User: The target is a DUF7146 domain-containing protein from Novosphingobium. Where does this nanobody sit on it?

Target sequence: MRALRTDRLAIPTAGAEAGLMDADGRERQLVGRLRSLWKAAHPITDTPASIYAVMRGFTGSHAALRYHDHVPLGRGADARFRPALLAALEADAGVIALERLFLDPRTGLPADDLDPPKRLLGRPLGAAVRFGAASNVLGLAEGWETAWSAHILLGIPVWAALGADRLSQVTVPERVEHLILLPDDDAPGRHGARRAIETHAQPGRTIETLFPGGGFNDWNDRHRSEGGGGRRWLRQEA

Starting nanobody: QVQLQESGGGLVQAGGSLRLSCAASGNTYSIYSMGWYRQAPGKEREFVAAITLAGNTKYADSVKGRFTISRDNAKNTVYLQMNSLKPEDTAVYYCASNTGDYWGQGTQVTVSS

A model of the two together, with the target as the first chain:
Amino acid sequence: MRALRTDRLAIPTAGAEAGLMDADGRERQLVGRLRSLWKAAHPITDTPASIYAVMRGFTGSHAALRYHDHVPLGRGADARFRPALLAALEADAGVIALERLFLDPRTGLPADDLDPPKRLLGRPLGAAVRFGAASNVLGLAEGWETAWSAHILLGIPVWAALGADRLSQVTVPERVEHLILLPDDDAPGRHGARRAIETHAQPGRTIETLFPGGGFNDWNDRHRSEGGGGRRWLRQEA
Amino acid sequence: QVQLQESGGGLVQAGGSLRLSCAASGNTYSIYSMGWYRQAPGKEREFVAAITLAGNTKYADSVKGRFTISRDNAKNTVYLQMNSLKPEDTAVYYCASNTGDYWGQGTQVTVSS
């Protein structure tokens, strides 16, 4: 990556001196920089991120996910640049935040010197990681691995809120007639789903909650165990 | 909860072949993907090959066409068939499950020129 080129924002700050920008100006600059990073990032195919995806039980790629080997971690002069998988949080106006999963580029596994290895960049507001465009139907899940698995298993568009509390915060388009909440099967997920029902209620919209079943916590767990193209192939007496 | 045990390493001449095994025990229902990794002296651990429950495979570029990952569900075992071995394949080979949740202890492969 040529970080200096891809980190530069073309959008001028609104009249403020650089060191005296207000919070809105700093946010606009950050959004401009993260969009430049997203544009510079590559499809995950043939990158360390594709190793991560395979180890999580996925067989392909998706436009919501990209990879870059020079992703900022930290602020200002203390920023370090590291390889990461990027999941784009989109609003109607475009990408406004990124979830960065920092990876060891030789193994494709989460960086073991970071806890957590996933870090949000930007303010997500009503944005979500989008596995497919919303139509008259939309699934809404917590994590992007869960959303991608549910998208594959259920054959519908699924958006990831990136948090149980954010299930109620995502902006769900009015055209969605059937909203399917896909929370993790745990107390935070159940609570977030109940709040999302209240928030997303709209005339003519049905809202249902669908858990993965079978004792699985989330749809990625289910996907990896059976619906992700497989049985328990390492045990005879499963 | 899961124990992984590699075997099949050893000393082999360049151009030779070796088959590594990774036997899984414990809560093997939790295993959804298996990967082989390797670490040469003085180098960082690197990805070699992976296989998923769906049977999809992925290989590092340096081993494509020479190595084959496979599984035997009857034996709870994943294999790495290594053909046309080169001195640069010399390393400790590790088996790992999922996204690095469980690791074996490693098996040494030494390829002499």

Reply: It covers the target's helix around S50 to R56, a loop around R106 to L109, and the stretch from R224 onward. Numbering is sequential along each chain, with no antibody scheme. All structures and binding effects here are model predictions, so experiments might show something different.

User: What happens with the binder swaps A54→Y, K58→E and T99→F?

Reply: This mutant scores far below the starting design. Originally, A54 in CDR2 grazes target G228, K58 in CDR2 engages target S50, I51 and V54, and T99 in CDR3 rests against target Y52, M55 and R56. The mutant cannot be placed reliably, and no single swap can be blamed.

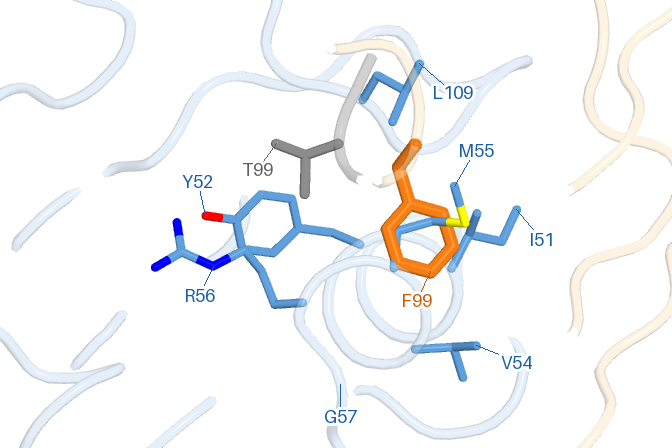
T99→F is laid onto the earlier pose near target Y52, M55 and R56, with the old side chain gray, the new one orange and target residues blue. Here and below, any dashes link polar atoms that lie close in one sampled model; the text counts only contacts that most of the models share.

User: What about Y32→N in CDR1?

Reply: Predicted binding is much stronger, making this the best design so far. Tyrosine lies against target R224; asparagine keeps that contact and adds a hydrogen bond to its backbone. The binder also shifts: its S33 loses a hydrogen bond to the target's M55 backbone, and its M34 and R71 leave target W233. The shorter polar side chain may allow a better overall seating.

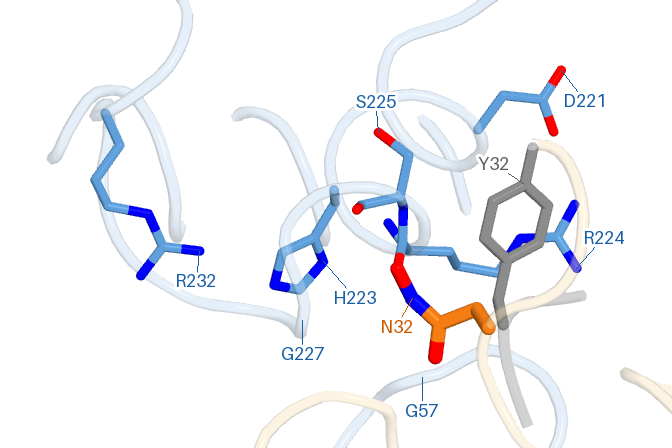
Y32→N is shown near target R224 and S225.

User: With N32 carried forward, how do L53→S, N98→V and T99→Y fare?

Reply: Together they are computed to be very unfavorable. Binder position 53 trades packing against target S225 and G227 for a hydrogen bond to the G227 backbone, while position 98 stays peripheral. Tyrosine 99 retains target R56 but loses Y52 and M55, and binder R45 leaves target T107. Lost packing plausibly outweighs the new bond.

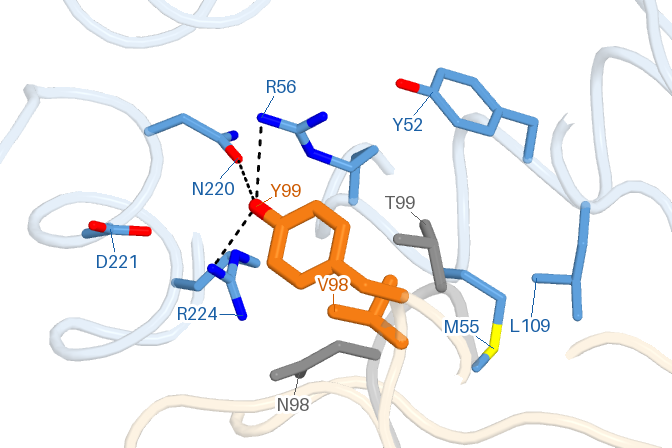
T99→Y and N98→V appear with target Y52, M55, R56 and R224.

User: And K58→G in CDR2?

Reply: Predicted binding is greatly reduced. Lysine hydrogen-bonds to target S50 and lies along S50, I51 and V54, whereas glycine makes no lasting contact. The binder shifts, and its N32 loses the bond to target R224. Lysine's long hydrocarbon stem and polar tip seem well matched to this partly hydrophobic helix surface.

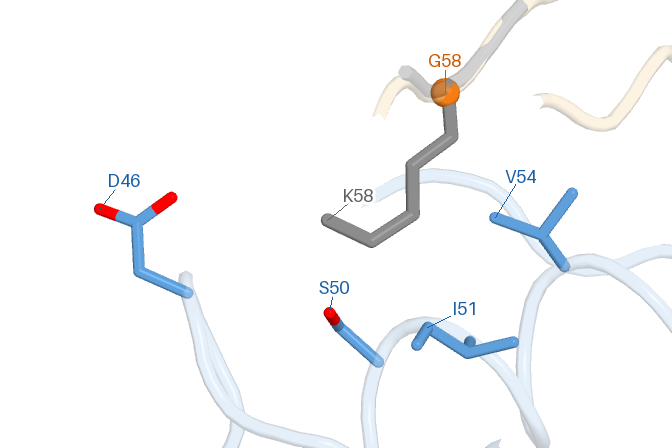
K58→G is shown beside target S50, I51 and V54.

User: What does A54→T do in CDR2?

Reply: It scores below the best design so far. Alanine and threonine both sit against target G227, so the contacts don't explain the drop.

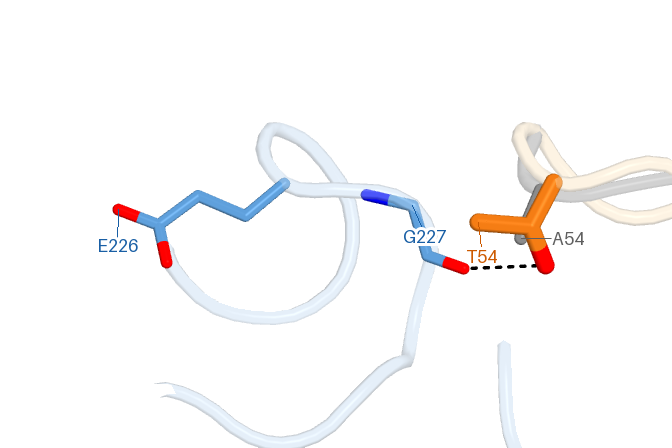
A54→T appears beside target E226 and G227.

User: How about N32→Y, S33→T and T99→F?

Reply: The combination is predicted to diminish binding sharply. Beforehand, binder N32 and S33 hydrogen-bond to the target backbone at R224 and V54, respectively, and T99 rests on the helix. No dependable pose emerges afterward. Undoing the favorable swap at 32 probably contributes, though its share is unknown.

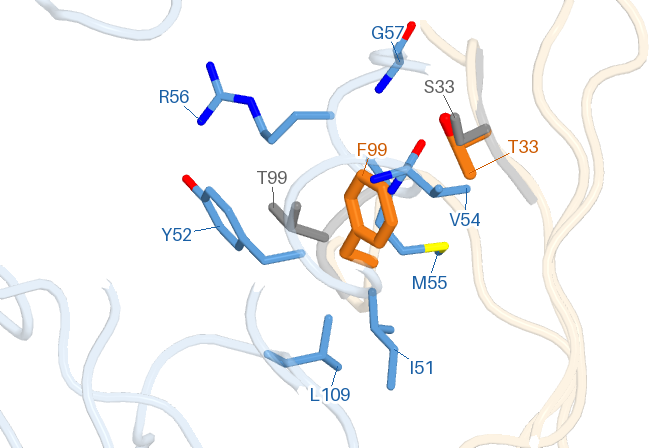
T99→F and S33→T are laid onto the earlier pose near target V54, M55 and R56.

User: What about T99→M in CDR3?

Reply: Predicted binding is weaker. Methionine meets the same target residues as threonine: Y52, M55 and R56. A longer, more flexible chain may cost more to hold still while gaining no new partner.

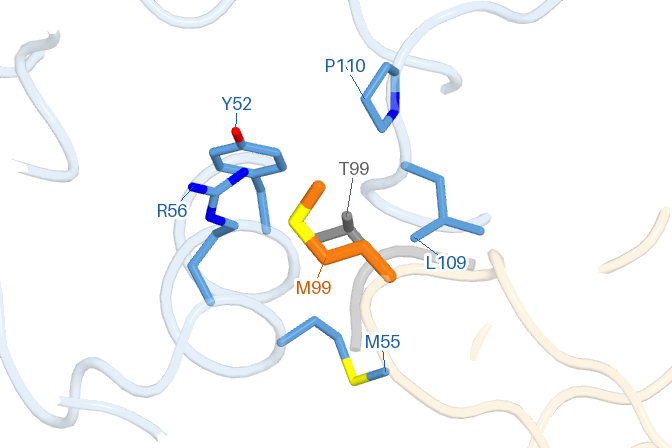
T99→M is shown with target Y52, M55 and R56.

User: And T99→Y alone?

Reply: This swap is computed to be unfavorable. Tyrosine keeps threonine's packing partners and adds a hydrogen bond to target R56, but binder L53 loses contact with target S225. Accommodating the ring may disturb the fit elsewhere.

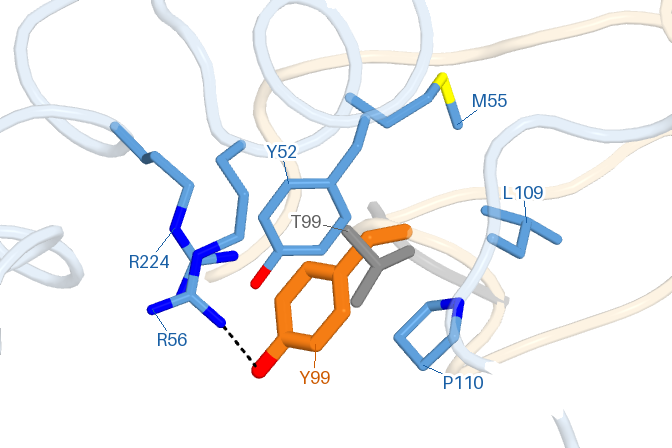
T99→Y appears among target Y52, M55 and R56.

User: How does T99→W fare?

Reply: It scores below the best design so far. Tryptophan covers target Y52, M55 and R56 and also reaches R224. Since methionine, tyrosine and tryptophan all trail threonine, this spot appears to prefer a compact side chain.

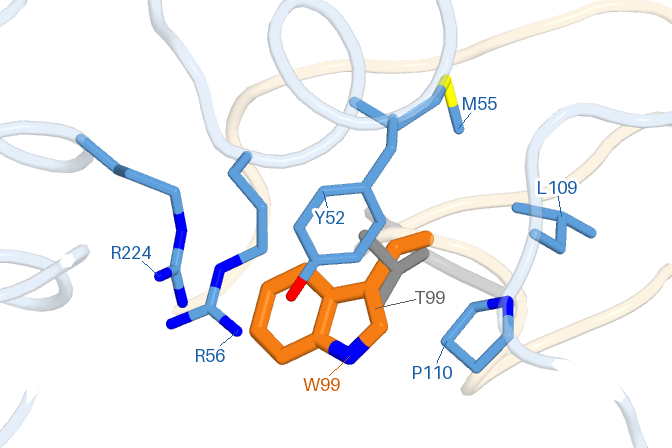
T99→W is shown with target Y52, M55, R56 and R224.

User: What happens with S33→V, L53→R and A54→Q?

Reply: Predicted binding is improved, and this becomes the best design so far. Valine 33 stays against target M55 but gives up serine's bond to the V54 backbone. Arginine 53 keeps target S225 while releasing G227, which glutamine 54 touches as alanine does. Binder N32 and Y37 also lose hydrogen bonds to the target backbone at R224 and T107. Nonpolar valine may suit the methionine, but the contacts don't clearly explain the gain, and no swap earns individual credit.

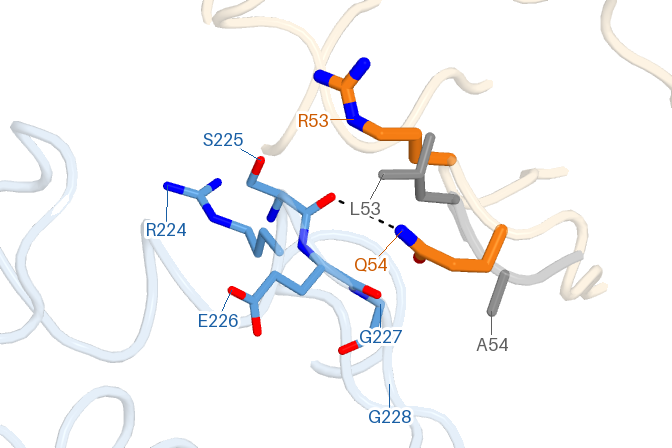
A54→Q and L53→R appear near target S225, E226 and G227.

User: Keeping those three swaps, what does G35→L in CDR1 do?

Reply: Predicted binding is much weaker. Glycine only skims target M55, while leucine presses against it. The two backbone bonds just lost return, but packing disappears between binder Y37, E44 and T99 and target L109, R106 and Y52, respectively. The added bulk may wedge neighboring surfaces apart.

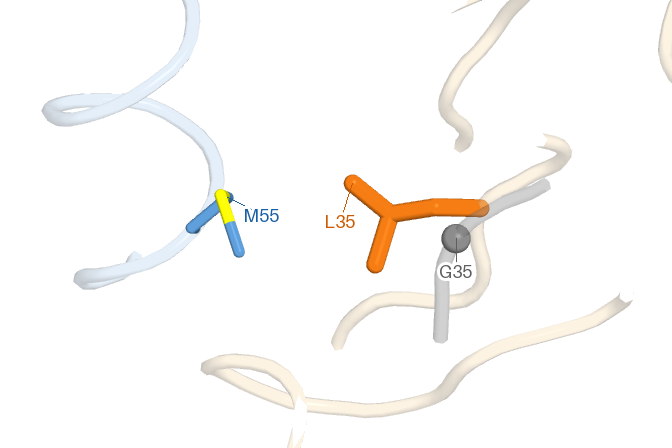
G35→L is shown beside target M55.

User: And R53→T in CDR2?

Reply: Predicted binding is essentially unchanged, so R53 stays. Arginine's contact with target S225 gives way to a hydrogen bond from threonine to the target's R224 backbone, apparently an even trade.

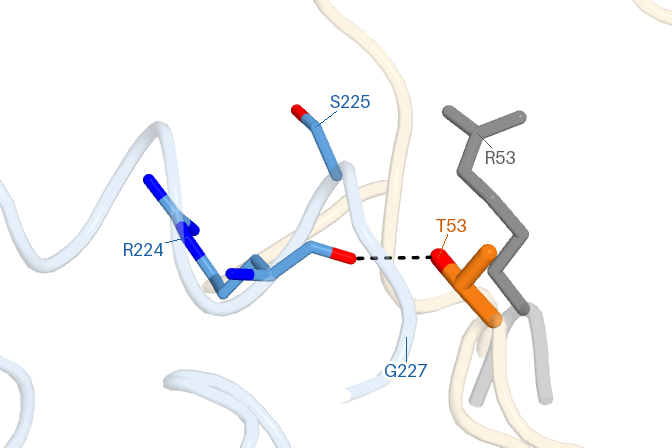
R53→T appears with target R224, S225 and G227.

User: What about K58→E alone?

Reply: The mutant scores far below the best design so far. Glutamate still hydrogen-bonds to target S50 but loses lysine's packing along S50, I51 and V54. Binder N32 and Y37 regain their backbone bonds without rescuing it. Taken with the glycine result, this suggests that lysine's packing matters, though the charge reversal may contribute too.

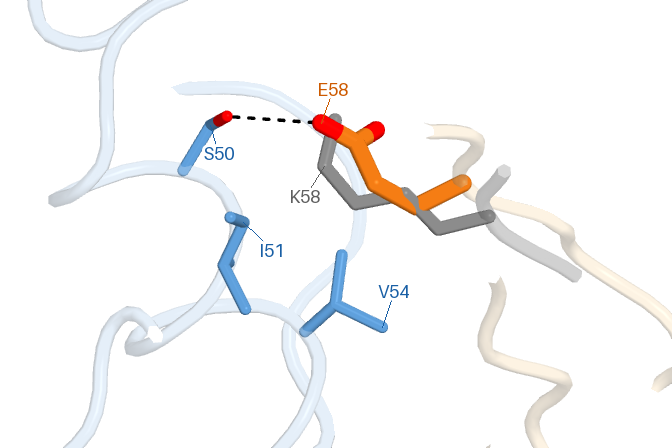
K58→E is shown against target S50, I51 and V54.

User: How do N32→Y, K58→E and T99→G fare together?

Reply: They are computed to be strongly unfavorable. Tyrosine 32 stays on target R224 and adds a hydrogen bond to it. Glutamate 58 bonds to target S50 but packs only against V54, and glycine 99 exchanges threonine's helix contacts for glancing ones with target M55 and L109. Thinner coverage of the helix is a plausible cause, though glycine's own effect is not isolated.

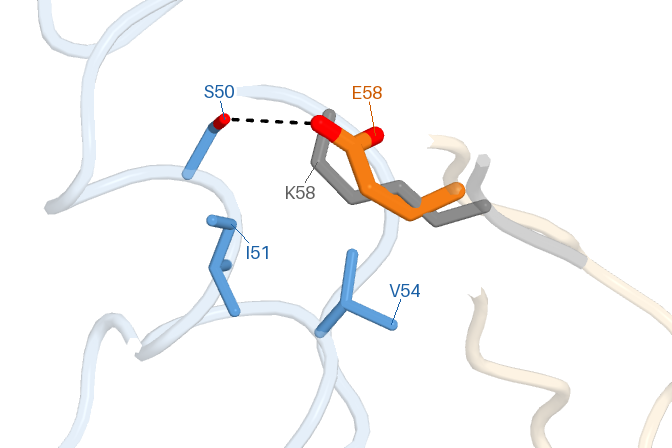
K58→E appears beside target S50, I51 and V54.

User: What about G35→L, Q54→S and N56→Y?

Reply: Predicted binding is sharply reduced. Before the swaps, binder G35 lies near target M55, Q54 touches target G227, and N56 touches target T59. The mutant has no trustworthy pose to compare. Leucine 35 is a suspect, being unfavorable by itself.

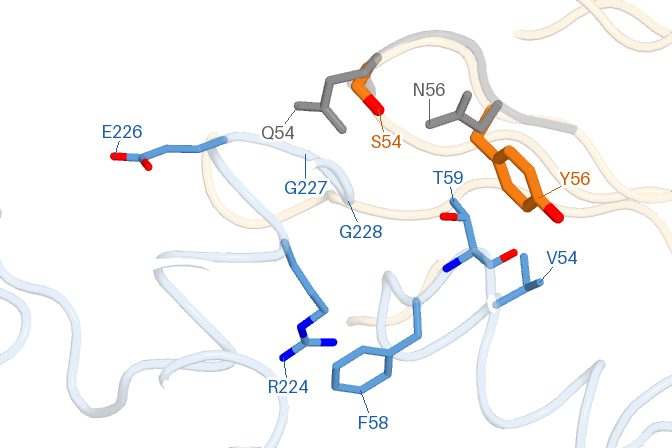
N56→Y and Q54→S are laid onto the earlier pose near target T59 and G227.

User: And N98→S in CDR3?

Reply: It is predicted to diminish binding. Asparagine only brushes target M55 and R224, whereas serine hydrogen-bonds to R224. Binder Y29 gains contact with target S225, and binder N32 and Y37 recover their backbone bonds. These gains leave the decline unexplained.

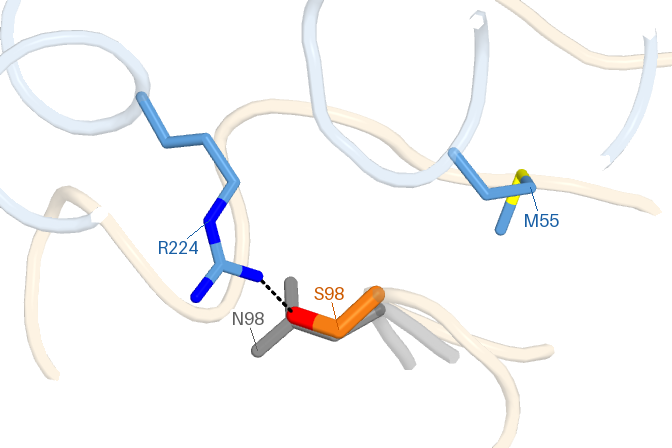
N98→S is shown with target M55 and R224.

User: What do T52→I, K58→W and T99→F do?

Reply: This mutant scores far below the best design so far. Binder T52 in CDR2 makes only faint contact with target V54, while K58 and T99 lie against the helix. The new contacts are unknown because the placement is uncertain. Large rings at both helix-facing positions may be hard to accommodate.

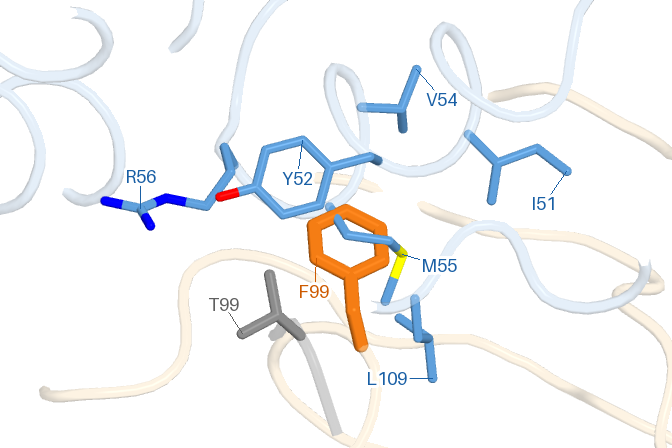
T99→F is laid onto the earlier pose beside target Y52, M55 and R56.

User: Which design is best overall?

Reply: The one carrying Y32→N, S33→V, L53→R and A54→Q. Its predicted binding is much stronger than the starting design's, and its interface is modelled with confidence.

Final sequence: QVQLQESGGGLVQAGGSLRLSCAASGNTYSINVMGWYRQAPGKEREFVAAITRQGNTKYADSVKGRFTISRDNAKNTVYLQMNSLKPEDTAVYYCASNTGDYWGQGTQVTVSS

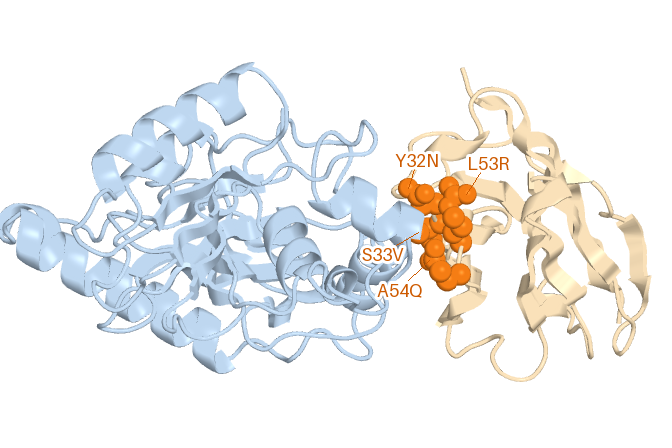
The whole final complex has the target pale blue, the binder pale orange and the side chains that differ from the start as orange spheres.

User: What does this target want from a binder?

Reply: The predictions favor close coverage of the target's S50 to R56 helix, with a long lysine at binder position 58, a compact threonine at 99 and glycine leaving room at 35. They prefer asparagine to tyrosine at 32, facing target R224. Binder V33, R53 and Q54 are favored as a group, though 53 also accepts threonine.

The framework covers the target's R106 to L109 loop through binder Y37, R45, F47 and W103, plus a salt bridge from binder E44 to target R106, although no swap tests these positions.

The predictions argue against bulk at 35 or 99, glycine or glutamate at 58, threonine at 54 and serine at 98. They also discourage gaining hydrogen bonds at the expense of packing against the helix.